User: The target is the bacterial antitoxin YdaS, from an uncultured Caudovirales phage.

Target sequence: MSMPKREFVSPAQAVIEAFGTNAEVARIISVSKSTITRWGYDKANKGTDGRVPQKYWPTLLDAARKRKIKLNVRDLAGL

Starting minibinder: MSRAELVRRVEELKEMARRQVPQEELMEAINEVAALLLVEGDPELPPKTPEMINDFVDAMRAVKRGDYRAAYDILGRVLEVAGR

A model of the two together, with the target as the first chain:
């Protein structure tokens, strides 16, 4: 983290920053790293515009709680 | 989280919406209940989790826009489902 944080952080980016890397997030929810990368793509490129699919929310929140990492439903919902 | 605890917490959220507590306070309160439901929800209370989470998110969106009436109505629906 060598630079100031951006004023806007998508839910996908918030998750990646919370756990450190795309690879770590992929391991937590048992998907490929490319699946995590696609969260950042817009819909025209088969992405989710920075959104995290809700099916992963329980696993991500549970992992964050166990690791004492700040990650909330608001972060996942972009609120 | 038990059904009784969920009911009690959602009743509290509705009251906060009725009183129009500060926006950020209500947002955080809704967020905490939704997070508890996702992580510690009682598996004996299906099928509430996906639809109920959507309702909590919708309630938070309403609060963020200042629409406390919508938030109150959404939380009322959640309460009805939780109380069955």
């Amino acid at each position: 983290m060598s630079m100031p944080k951006r004023e806007f952080v998508s839910p996908a980016q918030a998750v990646i920053e919370a756990f450190g890397t795309n690879a770590e997030v992929a391991r937590i929810i048992s998907v490929s790293k490319s699946t995590i990368t696609r969260w950042g793509y817009d819909k025209a490129n088969k992405g989710t515009d920075g959104r995290v699919p809700q099916k992963y929310w329980p696993t991500l929140l549970d992992a964050a709680r166990k690791r004492k990492i700040k990650l909330n439903v608001r972060d996942l919902a972009g609120l | 989280m038990s059904r009784a605890e969920l009911v009690r917490r959602v009743e509290e959220l509705k009251e906060m919406a009725r009183r129009q507590v500060p926006q950020e306070e209500l947002m955080e309160a809704i967020n905490e209940v939704a997070a508890l439901l996702l992580v510690e929800g009682d598996p004996e209370l299906p099928p509430k989790t996906p639809e109920m989470i959507n309702d909590f998110v919708d309630a938070m969106r309403a609060v963020k826009r200042g629409d406390y009436r919508a938030a109150y109505d959404i939380l009322g629906r959640v309460l009805e489902v939780a109380g069955r």

Advisor: Every structure and change in binding described here is predicted, not measured.

User: Hypothetically, would A35Y make this binder worse or better at binding the target?

Advisor: Better, by prediction. A35, on the binder's helix 2, only grazes target V73, whereas tyrosine rests against target L61. The ring probably covers hydrophobic surface that alanine cannot reach. A35Y joins the parent sequence, the best design so far.

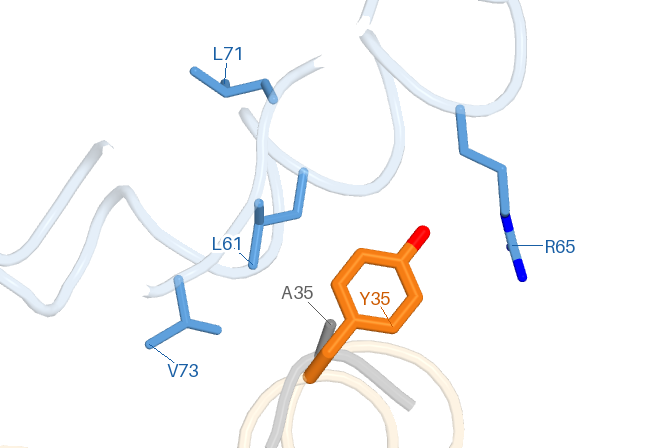
A35Y with target L61, R65, L71 and V73, showing the old side chain in gray, the new in orange and target residues in blue. Here and below, any dashes link polar atoms that lie close in one sampled model; only those that persist from model to model count as bonds in the text.

User: Relative to the parent sequence, would L38R with M60D be expected to raise or lower binding?

Advisor: Lower it sharply, most likely. In the parent, L38 on helix 2 lies against target W57, P58 and L61, and M60 on helix 3 meets target R74 and L79. The variant has no reliably modelled pose, so its contacts are unknown. Placing charges at two greasy contacts is a plausible cause, though neither substitution can be singled out. Both are dropped.

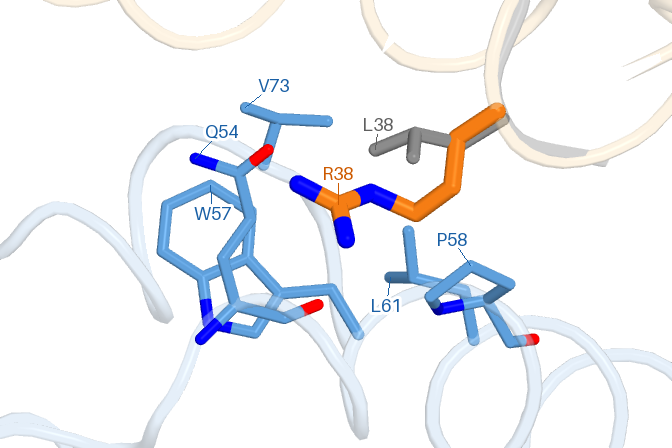
L38R overlaid on the parent's pose, with target Q54, W57, P58, L61 and V73.

User: Predict the consequence of E24W plus L38M for target engagement.

Advisor: Probably weaker engagement, so the parent stays. E24 on helix 2 forms a salt bridge with target R74, which tryptophan merely brushes. M38 keeps leucine's partners and adds target V73. The cost may come from the lost charge pair, methionine's greater flexibility, or both.

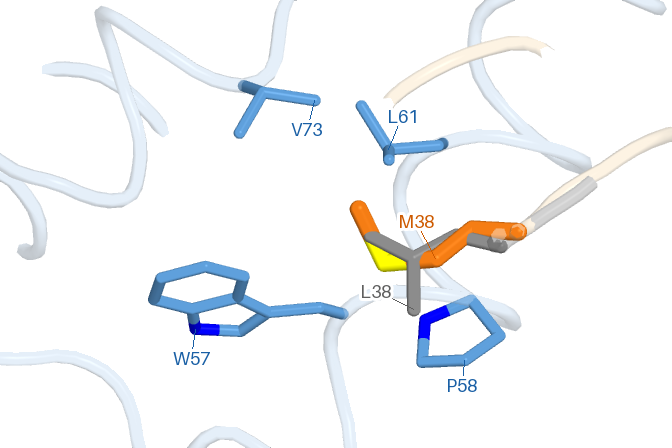
L38M with target W57, P58, L61 and V73.

User: Should M27T and I53L go into the parent sequence?

Advisor: No; together they seem to undermine predicted binding. Position 27 on helix 2 still touches target R74, and position 53 on helix 3 still touches target Q54 and W57. Elsewhere, binder E40 loses its salt bridge to target R65 and binder M60 leaves target R74, while binder R61 and K64 pick up target L79. These mixed shifts do not reveal which substitution is responsible.

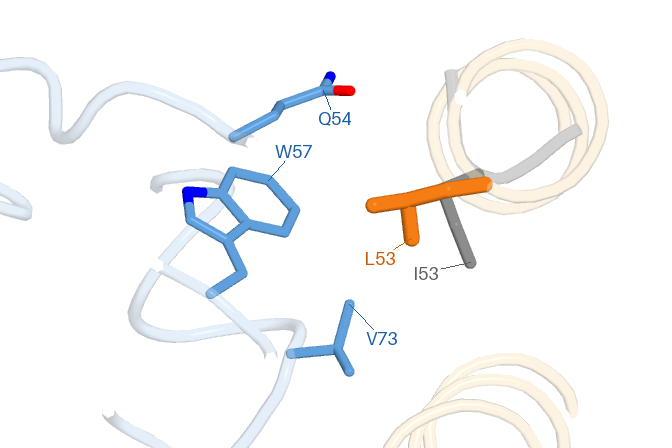
I53L with target Q54, W57 and V73.

User: Does the L38F variant lose affinity for the target?

Advisor: Yes, a large loss is predicted, and it is discarded. Phenylalanine retains target P58 and L61 but gives up target W57, while binder R61 gains target L79. Both side chains are hydrophobic, which suggests a problem of shape: a broad, rigid ring may not settle where branched leucine does.

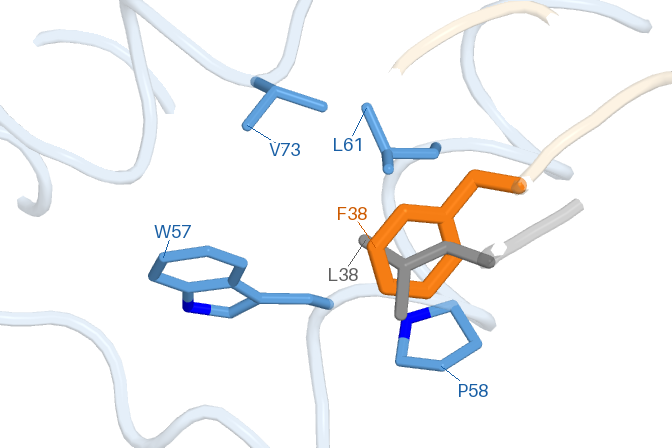
L38F with target W57, P58, L61 and V73.

User: Would N54F make binding worse or better?

Advisor: Worse, as modelled. Binder N54, on helix 3, hydrogen-bonds to target Q54. Phenylalanine leans on the same glutamine but cannot make that bond, and nonpolar contact with an amide is probably a poor exchange. The parent keeps N54.

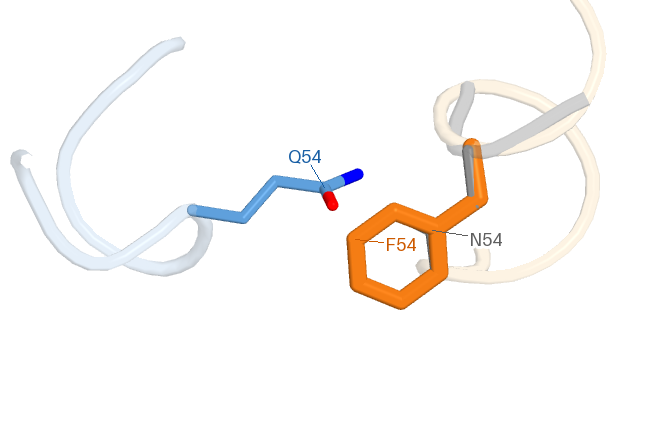
N54F with target Q54.

User: Would N31D with V57I be expected to raise or lower binding?

Advisor: Raise it, most likely, and both enter the parent sequence. On helix 2, D31 preserves asparagine's hydrogen bonds to the backbone of target V73 and R74, while its packing moves from target N72 and R74 to N72 and V73. On helix 3, I57 meets target W57 and A77, as valine does.

Around them, binder E32 gains a salt bridge to target R65, which binder Y35 now also touches, and binder V39 reaches target D62. Binder L38 and V39 leave target L61, and binder E28 loses a salt bridge to target R74. A carboxylate may accept backbone hydrogen bonds more strongly, and isoleucine may fill its space better, but this round cannot divide the credit.

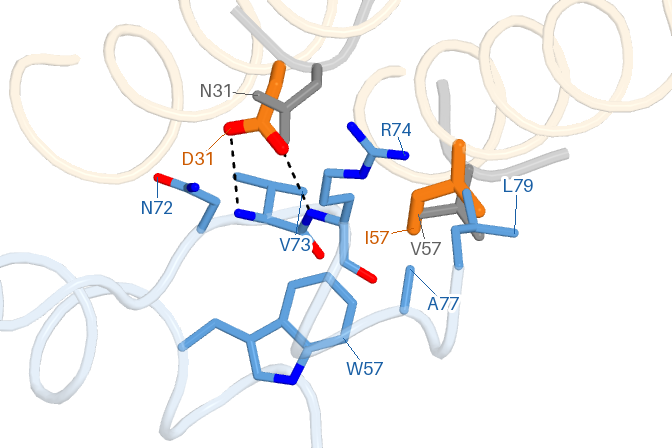
N31D and V57I with target W57, N72, V73, R74, A77 and L79.

User: What does Y35P do to predicted engagement?

Advisor: It probably weakens it greatly, so Y35 stays. Tyrosine lies against target L61 and R65, while proline makes no lasting contact. Binder D31, E32 and V39 also lose their respective side-chain contacts with target V73, R65 and D62. Proline lacks the backbone hydrogen a helix relies on, so it may distort helix 2 as well as removing the ring.

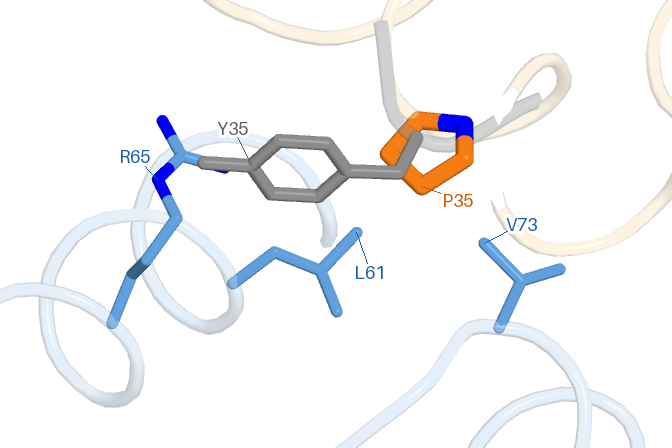
Y35P with target L61, R65 and V73.

User: Should D31G be carried forward?

Advisor: No; it is predicted to weaken binding. Aspartate nestles against target N72 and V73 and hydrogen-bonds to the target backbone, whereas glycine scarcely reaches V73. Binder I53 also loses target W57. The missing hydrogen bonds are a likely cause, perhaps compounded by glycine's tendency to loosen helices.

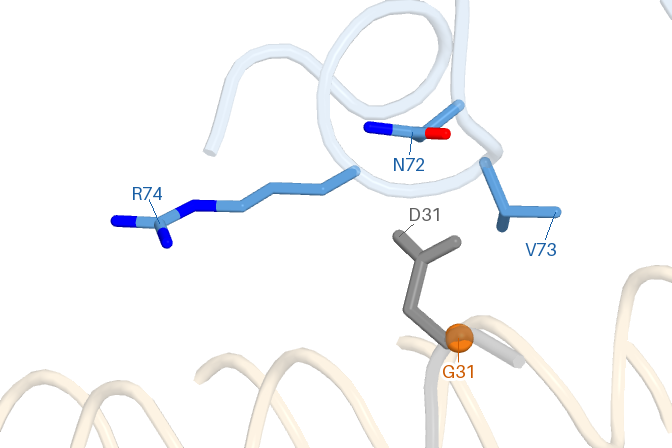
D31G with target N72, V73 and R74.

User: Does I53L on its own lose affinity?

Advisor: No, computed affinity is about the same, and the parent is unchanged. Leucine holds on to target W57 and lets go of target Q54, apparently at little cost. This hints that M27T accounts for the earlier paired loss, although the parent differs between the two rounds.

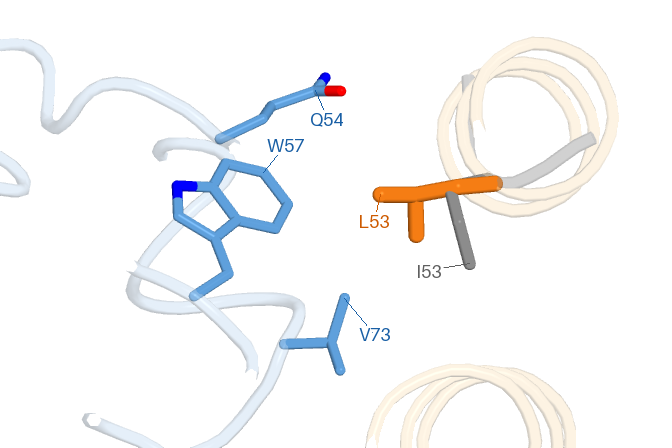
I53L with target Q54, W57 and V73.

User: Hypothetically, is binding worse or better with Y35F and G76S?

Advisor: Neither, by prediction, so neither is adopted. F35 covers target L61 and R65 just as tyrosine does, suggesting that the ring matters more than the hydroxyl. Binder position 76, on helix 4, has no stable target contact either way. Among other shifts, the salt bridge to target R65 passes from binder E32 to E40, and binder L38 and V39 regain target L61.

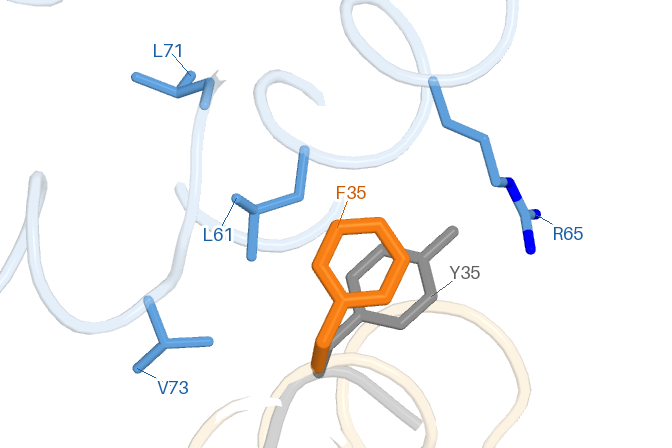
Y35F with target L61, R65, L71 and V73.

User: Would D31E with A34R raise or lower binding relative to the parent?

Advisor: A steep drop is expected, and the pair is set aside. In the parent, D31 bonds to the backbone of target V73 and R74, and A34, a turn along helix 2, sits against V73. The variant cannot be placed on the target with confidence. Glutamate may be too long for those bonds, or arginine too bulky for alanine's space.

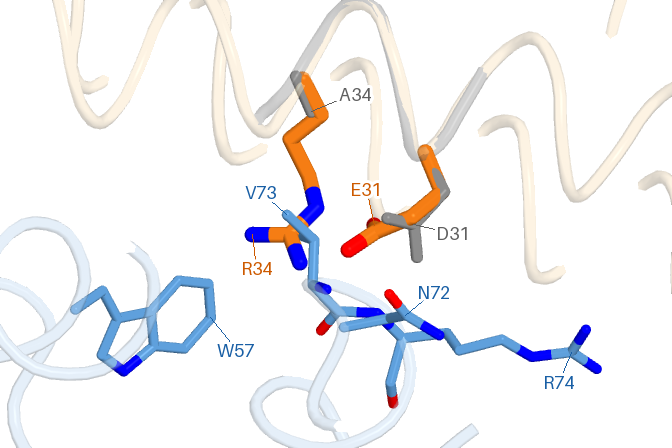
D31E and A34R overlaid on the parent's pose, with target W57, N72, V73 and R74.

User: Predict how P50V plus I53A affects engagement.

Advisor: Probably no real change, and the parent stands. Position 50 on helix 3 only skims target Q54 as either residue. A53 gives up isoleucine's contacts with target Q54 and W57, and binder L38 loses target P58. Position 53 thus appears to contribute little despite lying at the interface, unless V50 compensates in some unseen way.

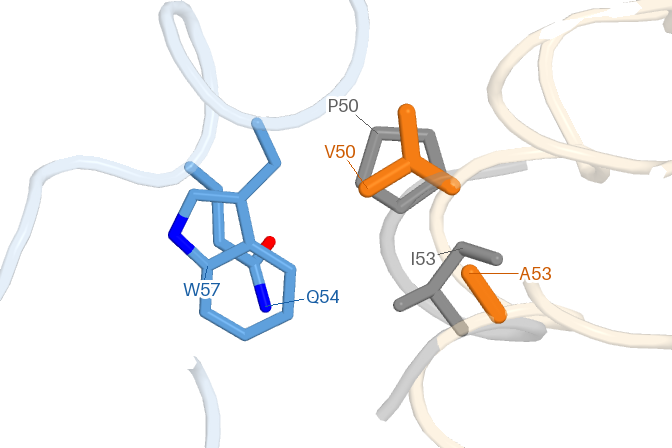
I53A and P50V with target Q54 and W57.

User: Does A34F belong in the parent sequence?

Advisor: No; modelled binding declines. Alanine touches target V73, and phenylalanine adds target W57. However, binder L38 shifts from target P58 to V73, and binder I53 loses target Q54 and W57, although binder K64 gains target L79. The ring seems to make room for itself by displacing its neighbours.

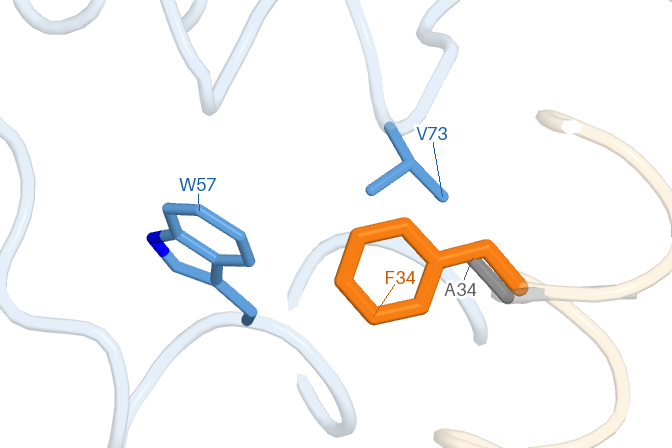
A34F with target W57 and V73.

User: Does the R61S variant lose affinity?

Advisor: No, predicted affinity is essentially preserved. Binder R61, on helix 3, rests on target L79, which serine hardly reaches. That contact with the last residue of the target chain looks dispensable. With no gain, the parent keeps arginine.

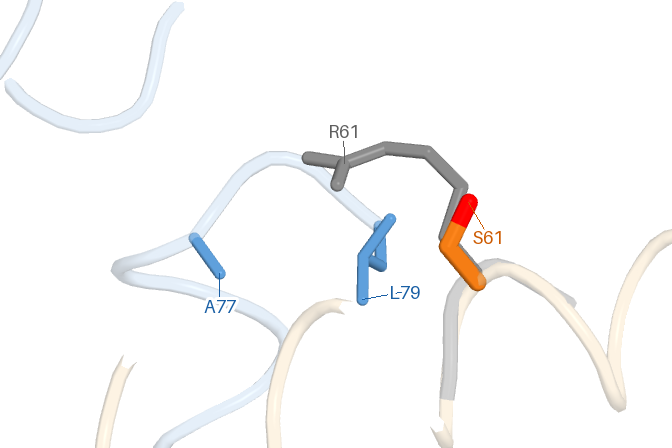
R61S with target A77 and L79.

User: On the current parent, would L38F make binding worse or better?

Advisor: Far worse, again by prediction, so L38 stays. Here leucine touches target W57 and P58, and phenylalanine keeps both while adding target L61 and V73. Yet binder D31 shifts its packing from target V73 to R74, binder V39 moves from target D62 to L61, and binder E32 loses target R65. Since W57 is retained this time, poor steric fit is a likelier explanation for both L38F rounds than any single missing contact.

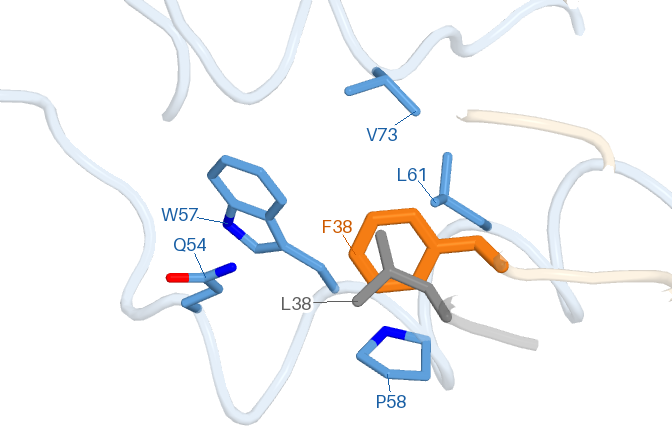
L38F with target Q54, W57, P58, L61 and V73.

User: Would A34W be expected to raise or lower binding?

Advisor: Lower it greatly, most likely, and it is not kept. Tryptophan extends beyond alanine's partner, target V73, to target W57 and A77. Meanwhile binder L38 loses target P58, binder I53 loses target W57, and binder N54 loses its hydrogen bond to target Q54. The penalty grows from phenylalanine to tryptophan, as would fit a site with little spare room.

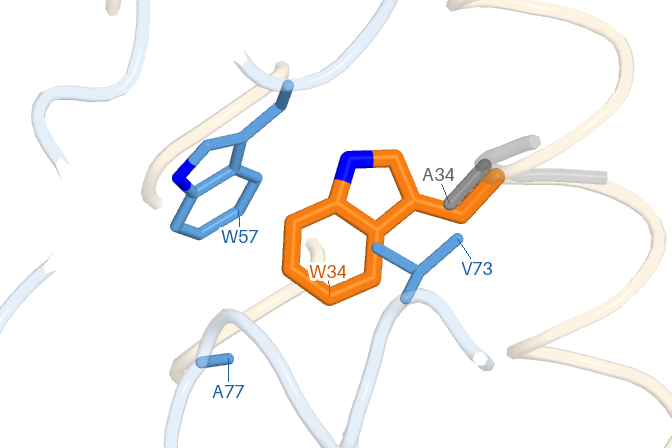
A34W with target W57, V73 and A77.

User: What is the predicted consequence of M27W with Y35Q?

Advisor: Probably much weaker engagement, leaving the parent as it is. W27 keeps methionine's contact with target R74 and adds target L79, while Q35 keeps target L61 but loses R65. Target R74 trades its salt bridge with binder E24 for one with binder D31, which stops packing against target N72 and V73. Losing the ring at 35 and crowding R74 are both plausible causes, and this round does not separate them.

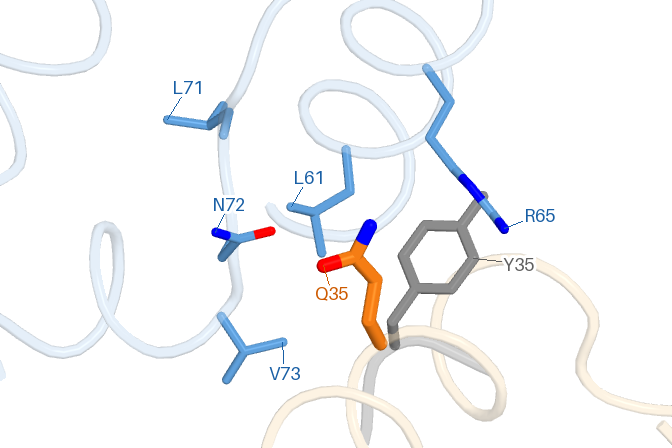
Y35Q with target L61, R65, L71, N72 and V73.

User: Which design comes out best, and what does this target want from a binder?

Advisor: The best carries A35Y, N31D and V57I. It is predicted to bind far better than the start, with a confidently modelled interface.

Final sequence: MSRAELVRRVEELKEMARRQVPQEELMEAIDEVAYLLLVEGDPELPPKTPEMINDFIDAMRAVKRGDYRAAYDILGRVLEVAGR

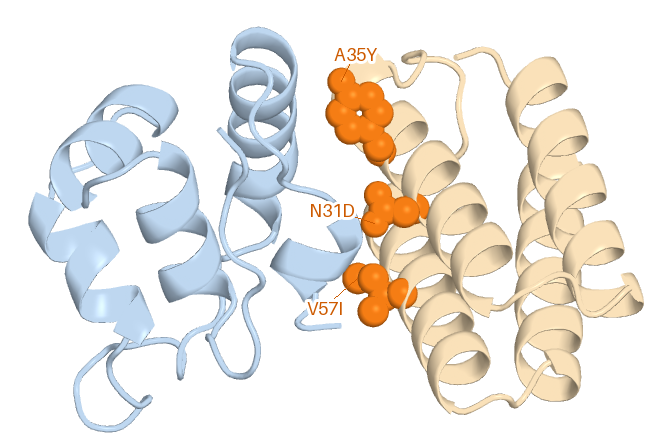
The final complex, with the target pale blue, the binder pale orange and side chains that differ from the start as orange spheres.

The predictions favor a closely fitted helix 2. They prefer an aromatic ring at binder position 35, tyrosine or phenylalanine, over target L61 and R65, with leucine at 38 against target W57 and P58 and a small alanine at 34 beside target V73. At 31 they favor a short hydrogen-bond acceptor for the backbone of target V73 and R74, with aspartate doing best in company with binder I57 against target W57 and A77.

On helix 3, they also favor a polar partner for target Q54 at binder position 54, while binder positions 53 and 61 look tolerant. Binder E24, M27 and M60, around target R74, seem worth keeping, though that evidence comes only from paired substitutions.

They argue against bulky rings at 34 or 38, proline at 35, glycine at 31 and, less certainly, charges at the hydrophobic contacts. A side chain that touches more of this target can still lower predicted binding, apparently by disturbing the fit of its neighbours.